# A nanobody interface on ribosomal protein uL24

A methionine lies on a strand of large ribosomal subunit protein uL24, from the Terrabacteria group, where all three CDR loops of a nanobody (VHH) meet it. The surrounding site mixes hydrophobic side chains with acidic and basic ones. All structures and binding effects described here come from computation, not experiment.

Target sequence: MAARVKREDTVQVVRGRDKGKRGTVQQVDRREGVALVEGVNIVKKHVRAGQQTARQAGIISMETPIALSKLMPVCPSCDRPVRVGIKALQDGTKSRVCKRCGEMLS

Starting nanobody: DVQLVESGGGLVQAGGSLRLSCAASGFTFSLWPLYWGRQAPGKGREWVSGIDHSGRRTAYASSVKGRFTISRDNAKNTLYLQMNNLKPEDTALYYCARPRVGSRSFEGDSYWGQGTQVTVSS

Predicted complex (target, then binder):
Amino acid sequence: MAARVKREDTVQVVRGRDKGKRGTVQQVDRREGVALVEGVNIVKKHVRAGQQTARQAGIISMETPIALSKLMPVCPSCDRPVRVGIKALQDGTKSRVCKRCGEMLS
Amino acid sequence: DVQLVESGGGLVQAGGSLRLSCAASGFTFSLWPLYWGRQAPGKGREWVSGIDHSGRRTAYASSVKGRFTISRDNAKNTLYLQMNNLKPEDTALYYCARPRVGSRSFEGDSYWGQGTQVTVSS
């Protein structure tokens, strides 16, 4: 089946703490079902001094991969997160299409 | 399977240096932030240092800042910790870690290696 989310897509987070955020997909790992998205899924940690809680030391902010199930590609024509369909082309290849407006996605 | 294997520990006198390595396999190394933690005898785990997926952002616990340097080589799937000016209180089992998918924390929801022992004598 053709990939729903690809590198260089603009995606929107549709579930979880980052819901509503958009970013560019930097890389996809299909084996683990995740993607690294610019500016999305930032893990923060307050660094612990000794046995105190982590929130008492300092703040570490770093991007982590996000589950592909939390992402939808953004259709440039609709400017919305959309479901994608698969269209078989005349040459036998398959392309993603926006199910809202019907435009082909790159 | 995610695997993390630490090496480079040993016995060193106070003021000395060690370089730890963490060899990673079973995942796309360059996608993930990583960190070092340690556990001293009779104490809980302590986060030591973290590094982002690219190696450009680093962070350190206050107890090690200025003495330890974290780095990574994404071509070799290896994480490093350079430890200088070691003190007896740095004695601990040192382990590298990668967050699990969906984790909001570097401590509770991570894959960990078995660790490498660092012992600093006075």

Numbering is sequential along each chain and follows no antibody scheme. In the starting model, binder P33, D52 and F106 surround that methionine, target M62. CDR1 also reaches target Q27, D29, L36 and P65, while CDR3 meets target R17, E32, V34, V43 and K45. Each variant is made from the best design so far, the incumbent, and compared with it. Every change is in the binder.

## CDR3 and the basic side of the site

The change S105->T, in CDR3, leaves predicted affinity about the same. Serine only grazes target V43, and threonine grazes V43 and K44. Binder R104 gains a backbone hydrogen bond with target K44, while framework residue W47 loses contact with target I60. The added methyl group appears to find little to rest against, and the starting design remains the incumbent.

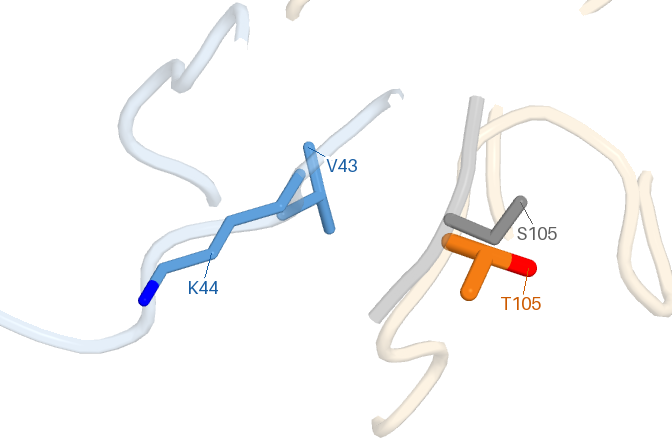
S105->T beside target V43 and K44, with the old side chain in gray, the new one in orange and target residues in blue. The close-ups each come from a single predicted structure, whose polar contacts are dashed; a bond that most other predictions lack is treated as absent in the text.

One position earlier, R104->E is predicted to improve binding. The arginine lies against target R17, placing two positive charges close together. Glutamate keeps the contact, forms a salt bridge with R17 and makes a backbone hydrogen bond with target K44. Replacing repulsion with attraction is the likeliest source of the gain.

The surrounding contacts also adjust. Binder W32 reaches target T64, binder R57 pairs with target E63, and binder P99 meets target V43. In exchange, binder R98 loses its salt bridge to target E32, and binder V101 leaves target V34. This variant becomes the incumbent.

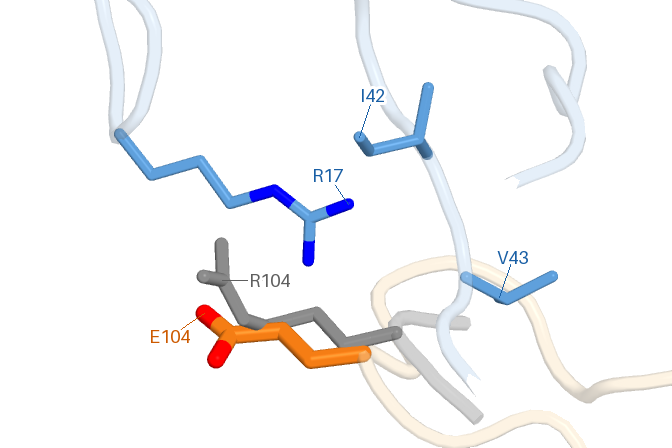
R104->E with target R17, I42 and V43.

With E107->T, also in CDR3, predicted affinity is lower. Glutamate lies along target K45 and forms a salt bridge with it, whereas the short, neutral threonine has no stable target contact. Binder R98 and V101 recover their partners, but CDR1 loses contacts with target E63, T64 and P65. Removing a negative charge near the lysine plausibly accounts for the decline, and E107 stays.

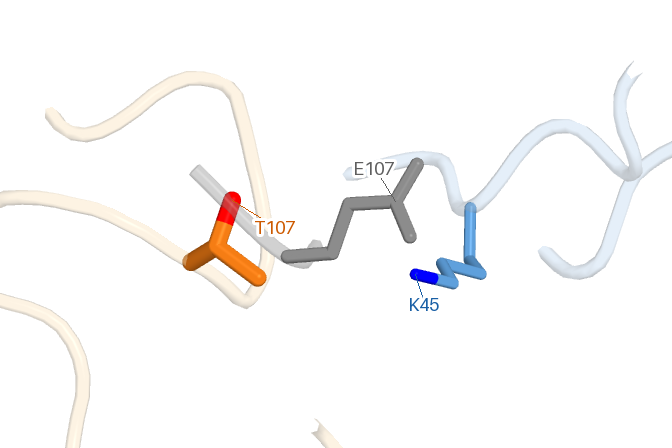
E107->T beside target K45.

## CDR1, CDR3 and the hydrophobic surface

A variant combining L31->G in CDR1 with S103->R in CDR3 comes out far behind in the prediction. Leucine rests against target Q27, D29, L36 and P65, a surface that glycine can only skim. Serine takes part in a backbone hydrogen bond with target R17, while the arginine finds no lasting partner, and the whole pose shifts. Lost packing, a more flexible CDR1 and a new positive charge near R17 could all contribute, but the two changes cannot be separated here.

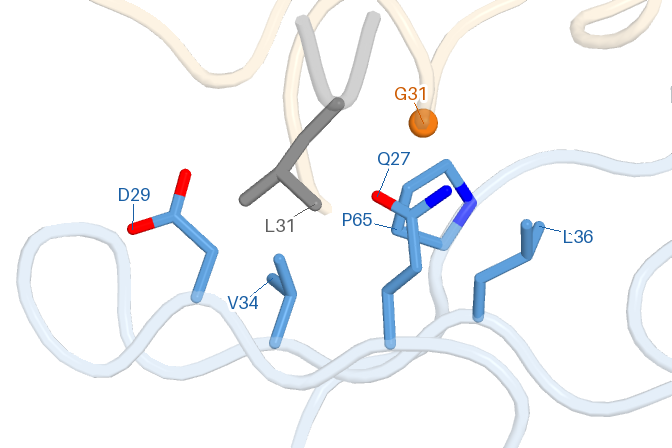
L31->G with target Q27, D29, V34, L36 and P65.

F106->Y, in CDR3, is predicted to destabilize the complex. Both rings sit against target V43, K44, K45 and M62, and both residues make a backbone hydrogen bond with K44, so the contacts do not explain the result. One possibility is that the added hydroxyl is partly shielded from water without gaining a partner.

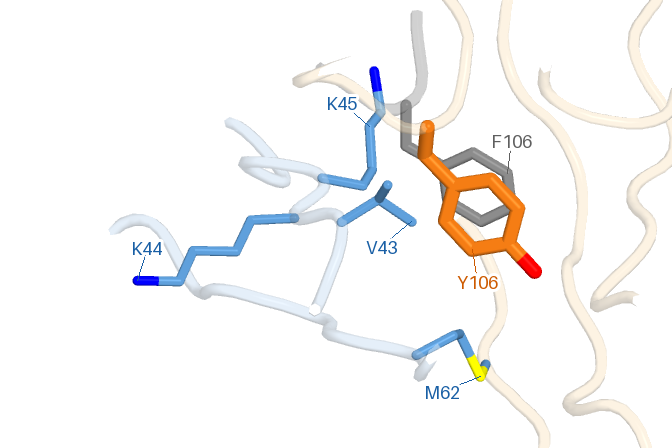
F106->Y among target V43, K44, K45 and M62.

The CDR3 variant P99->Y is inferior by the score. Tyrosine meets target V43 just as proline does. Elsewhere, binder W32 leaves target T64, binder R57 loses target E63, and the backbone of binder G102 loses its hydrogen bond to target R17, although R98 and V101 regain their contacts. The large ring may force the loop to adjust without supplying enough useful packing in return.

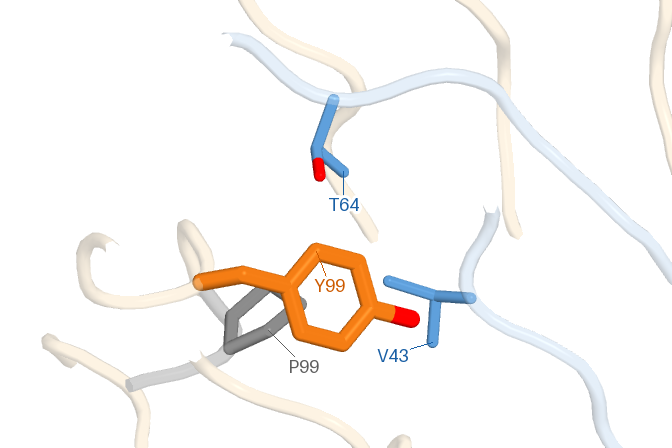
P99->Y near target V43 and T64.

Together, P33->H in CDR1 and F106->I in CDR3 come out about level with the incumbent. Proline touches target M62, E63 and T64, of which histidine keeps only M62. Isoleucine retains the neighbours of the phenylalanine and adds target I60, but lacks the backbone hydrogen bond with target K44. An aliphatic side chain thus seems tolerable at position 106 in this pairing, though one change could be offsetting the other. Neither is kept.

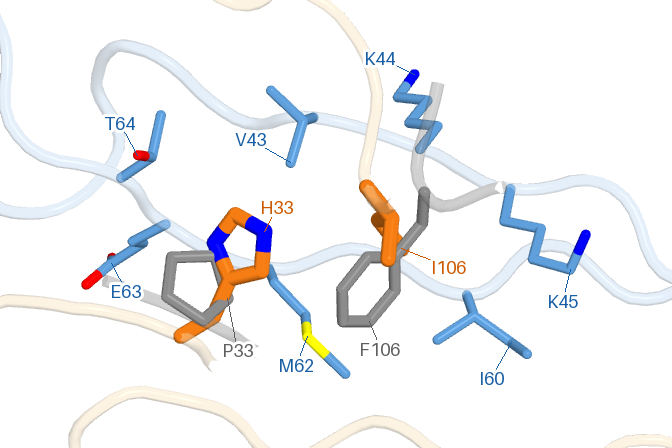
F106->I and P33->H with target V43, K44, K45, I60, M62, E63 and T64.

S105->T, now made alongside E104, is predicted to impair binding. Either residue makes only glancing contact with target V43 and K44, and the one new interaction is a hydrogen bond from binder T28 to target R31. These contacts offer no clear cause. The same change is neutral in the starting design, which suggests that its effect depends on the surrounding sequence.

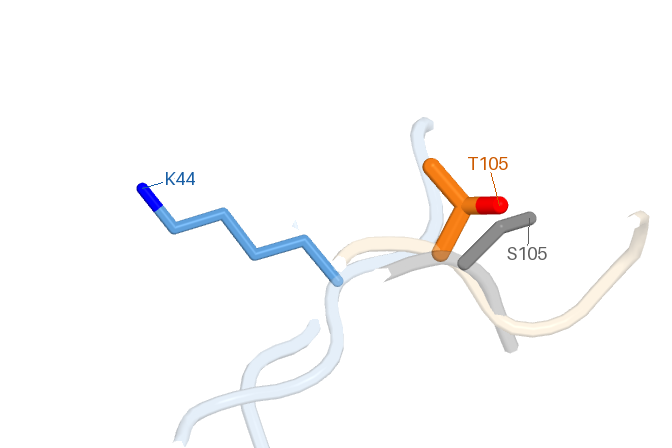
S105->T beside target K44.

## The strands bearing target K45 and M62

Predicted affinity is lower with R57->M in CDR2. Arginine donates a hydrogen bond to the backbone of target S61 and forms a salt bridge with target E63. Methionine gives up both and settles against target M62, while binder W32, P99 and G102 also lose contacts. This particular hydrophobic contact apparently does not repay what is lost, and R57 stays in the incumbent.

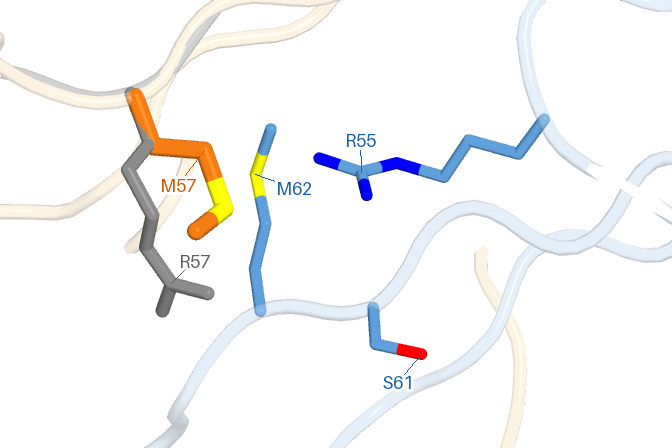
R57->M near target R55, S61 and M62, with the old binder laid onto the new pose.

E107->Q comes out behind in the prediction. Glutamine has nearly the shape of glutamate but no charge, and it only brushes target K45 where glutamate forms a salt bridge. Taken with the threonine variant, this suggests that side-chain length and polarity are not enough at this CDR3 position and that the negative charge matters.

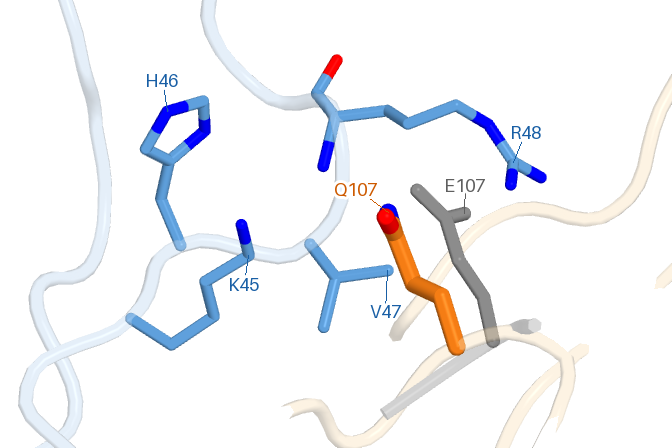
E107->Q with target K45, H46, V47 and R48.

Pairing W32->L in CDR1 with R57->H in CDR2 is predicted to impair binding severely. Tryptophan spans target T64 and P65, but the smaller leucine reaches only P65. Histidine loses the polar bonds to target S61 and E63 and makes only faint contact with M62. The salt bridge between binder E104 and target R17 disappears too. Losses across all three loops may explain the size of the decline, which cannot be assigned to either change alone.

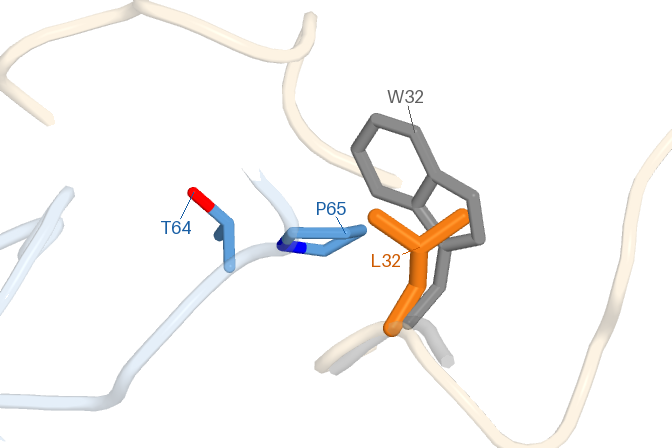
W32->L beside target T64 and P65.

The variant carrying R57->I in CDR2 and P99->L in CDR3 is superior by the score. Isoleucine gives up the bonds to target S61 and E63 for light contact with I60, S61 and M62. Leucine, like proline, lies against target V43. Binder R98 regains its salt bridge to target E32 and binder V101 returns to target V34, while binder G102 and S103 lose their backbone hydrogen bonds to target R17.

Leucine may cover the valine better than proline does, or free the loop backbone without the bulk of tyrosine. This variant does not show how the credit divides, but it does indicate that the polar bonds of R57 are dispensable in this combination. Both changes join E104 in the new incumbent.

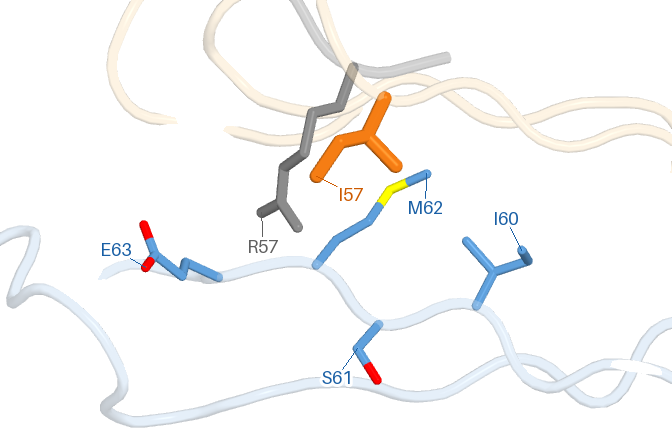
R57->I along target I60, S61, M62 and E63.

Predicted affinity is essentially unchanged by D52->N in CDR2 combined with E107->D in CDR3. Asparagine touches target M62 as aspartate does. At position 107, the shorter aspartate loses the salt bridge to target K45 and holds no persistent contact. Since both neutral replacements fare worse than glutamate, a nearby negative charge may help even without direct pairing, although compensation by N52 is also possible. The incumbent is retained.

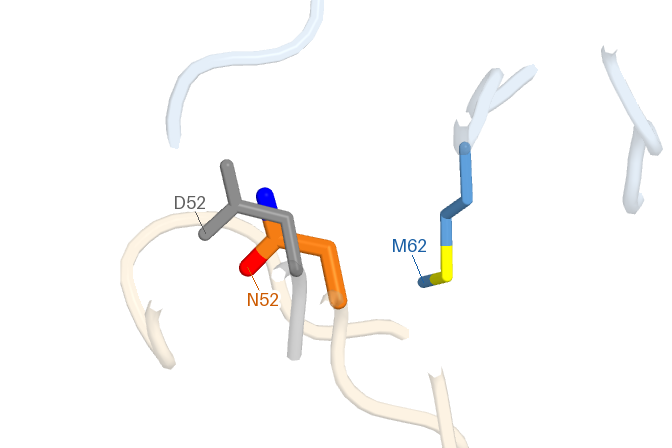
D52->N beside target M62.

W32->Y in CDR1 with D52->S in CDR2 is predicted to destabilize the complex. Tyrosine keeps the contact with target P65 and adds a hydrogen bond to target E32, and serine still touches target M62. Binder S30 also gains a hydrogen bond to target Q27. The contacts do not account for the decline or identify the change responsible. In general, a new hydrogen bond can be worth little when it merely replaces one made with water.

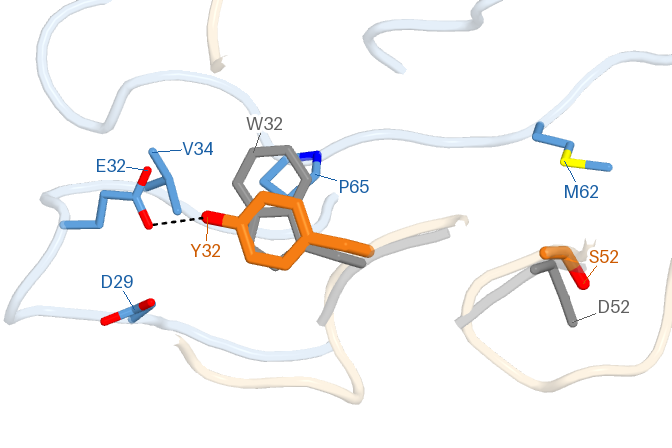
W32->Y and D52->S with target D29, E32, V34, M62 and P65.

In CDR3, L99->T gives lower predicted affinity. Leucine sits against target V43, while threonine loses that contact and only skims target T64. A shorter, more polar side chain probably covers the valine less well, which supports a packing role for L99.

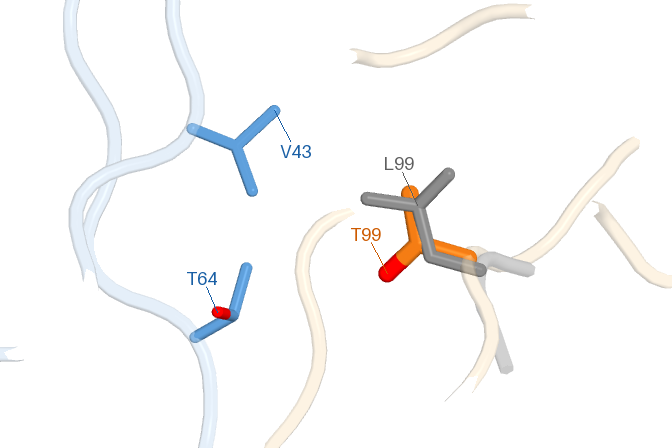
L99->T near target V43 and T64.

## The surface from target Q27 to L36

Combining L31->M in CDR1 with the reversion L99->P in CDR3 makes no appreciable difference to the prediction. Leucine at position 31 touches target Q27, D29 and L36, and methionine extends this to V28, V34, A35 and P65. Binder S30 gains hydrogen bonds to target Q27. Proline, meanwhile, loses target V43 and only grazes T64. A gain in one loop may be cancelling a loss in the other, and the pair is not adopted.

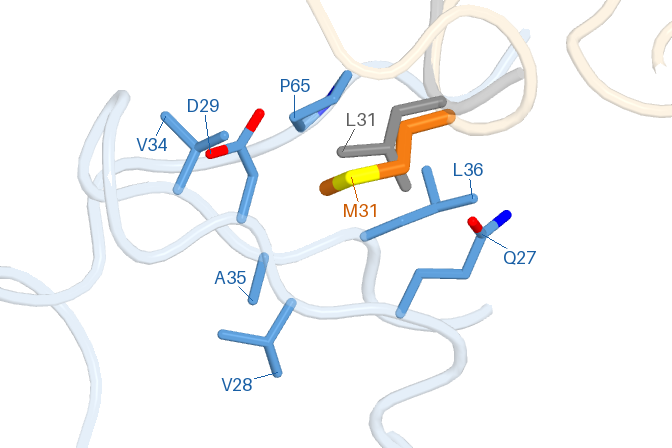
L31->M with target Q27, V28, D29, V34, A35, L36 and P65.

The CDR1 variant S30->N is level with the incumbent by the score. Serine and asparagine each make only marginal contact with target Q27. Exchanging small polar residues at this lightly engaged position seems to matter little, and S30 stays.

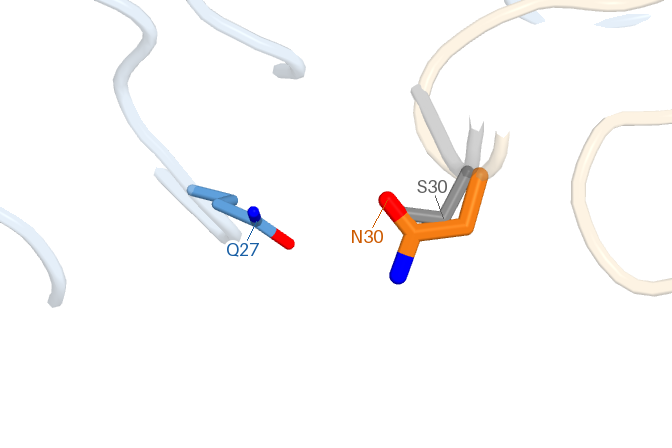
S30->N beside target Q27.

Made alone, L31->M comes out ahead in the prediction. Methionine keeps target Q27 and D29, gives up L36, and reaches V28, V34, A35 and P65. Binder S30 again forms hydrogen bonds with target Q27. The longer, unbranched side chain probably follows this partly hydrophobic surface more closely than leucine can.

This variant differs from the earlier methionine variant only at position 99, so the comparison also favors leucine over proline there. M31 is carried into the new incumbent.

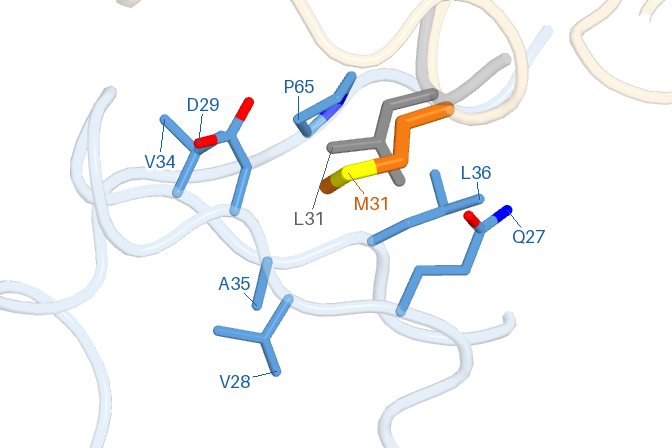
L31->M among target Q27, V28, D29, V34, A35, L36 and P65.

With R98->H in CDR3, predicted affinity is far lower. Arginine forms a salt bridge with target E32, whereas the shorter, mostly neutral histidine has no consistent target contact. The pose shifts, with binder R100 taking over target E32 and binder H53 bonding to target E63. Binder T28, W47 and L99 lose their packing against target D29, K45 and V43, respectively. Because an earlier incumbent does well without the R98 salt bridge, the large penalty probably also reflects a role for this arginine in holding the loop or the pose.

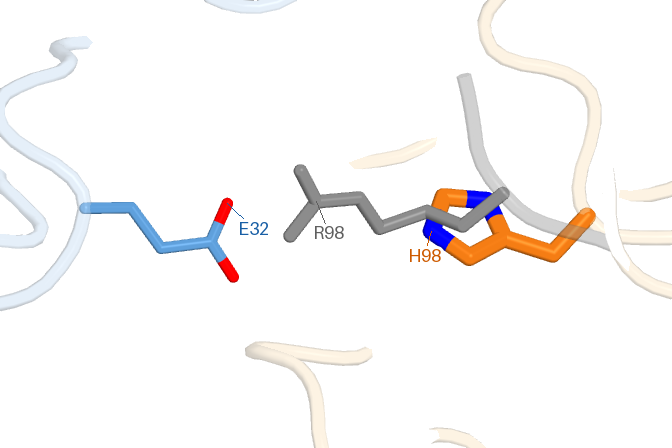
R98->H beside target E32.

## The interface as a whole

The best design carries L31->M, R57->I, P99->L and R104->E, and its predicted affinity is far higher than that of the starting nanobody. Its interface is modelled with confidence.

Final nanobody: DVQLVESGGGLVQAGGSLRLSCAASGFTFSMWPLYWGRQAPGKGREWVSGIDHSGRITAYASSVKGRFTISRDNAKNTLYLQMNNLKPEDTALYYCARLRVGSESFEGDSYWGQGTQVTVSS

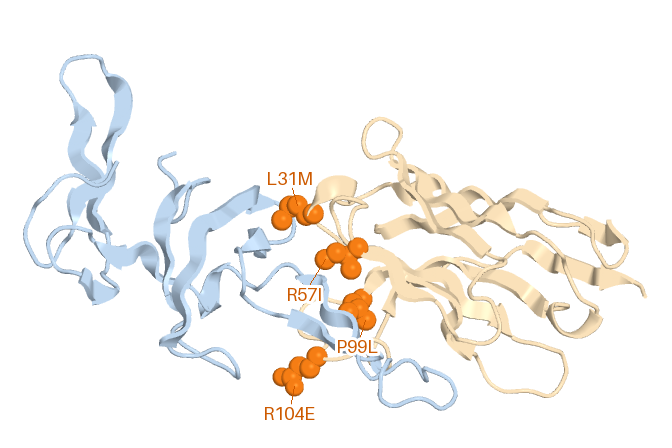
The final complex, with the target in pale blue, the binder in pale orange and the side chains that differ from the start as orange spheres.

The predictions favor a CDR3 whose charges complement the target locally: arginine at position 98 facing target E32, glutamate at 104 beside target R17, and an acidic residue at 107 near target K45. In the final model E104 touches R17 without a salt bridge, so relief of repulsion may matter more than a fixed pairing.

They also favor well-fitted hydrophobic side chains, namely methionine at binder position 31 against target V28, V34 and A35, leucine at 99 against target V43, and phenylalanine at 106 among target V43, K45 and M62. Tryptophan at 32, over target P65, and isoleucine at 57, beside target M62, are supported only by variants with paired changes.

The predictions weigh against arginine at binder position 104, neutral residues at 107, histidine at 98, tyrosine or threonine at 99, tyrosine at 106, methionine at 57, and threonine at 105 once E104 is present. Smaller side chains at 31 or 32 also look risky, though they appear only alongside other changes. Overall, the modelled site prefers close hydrophobic cover of its strands, with an opposite charge near each of target R17, E32 and K45.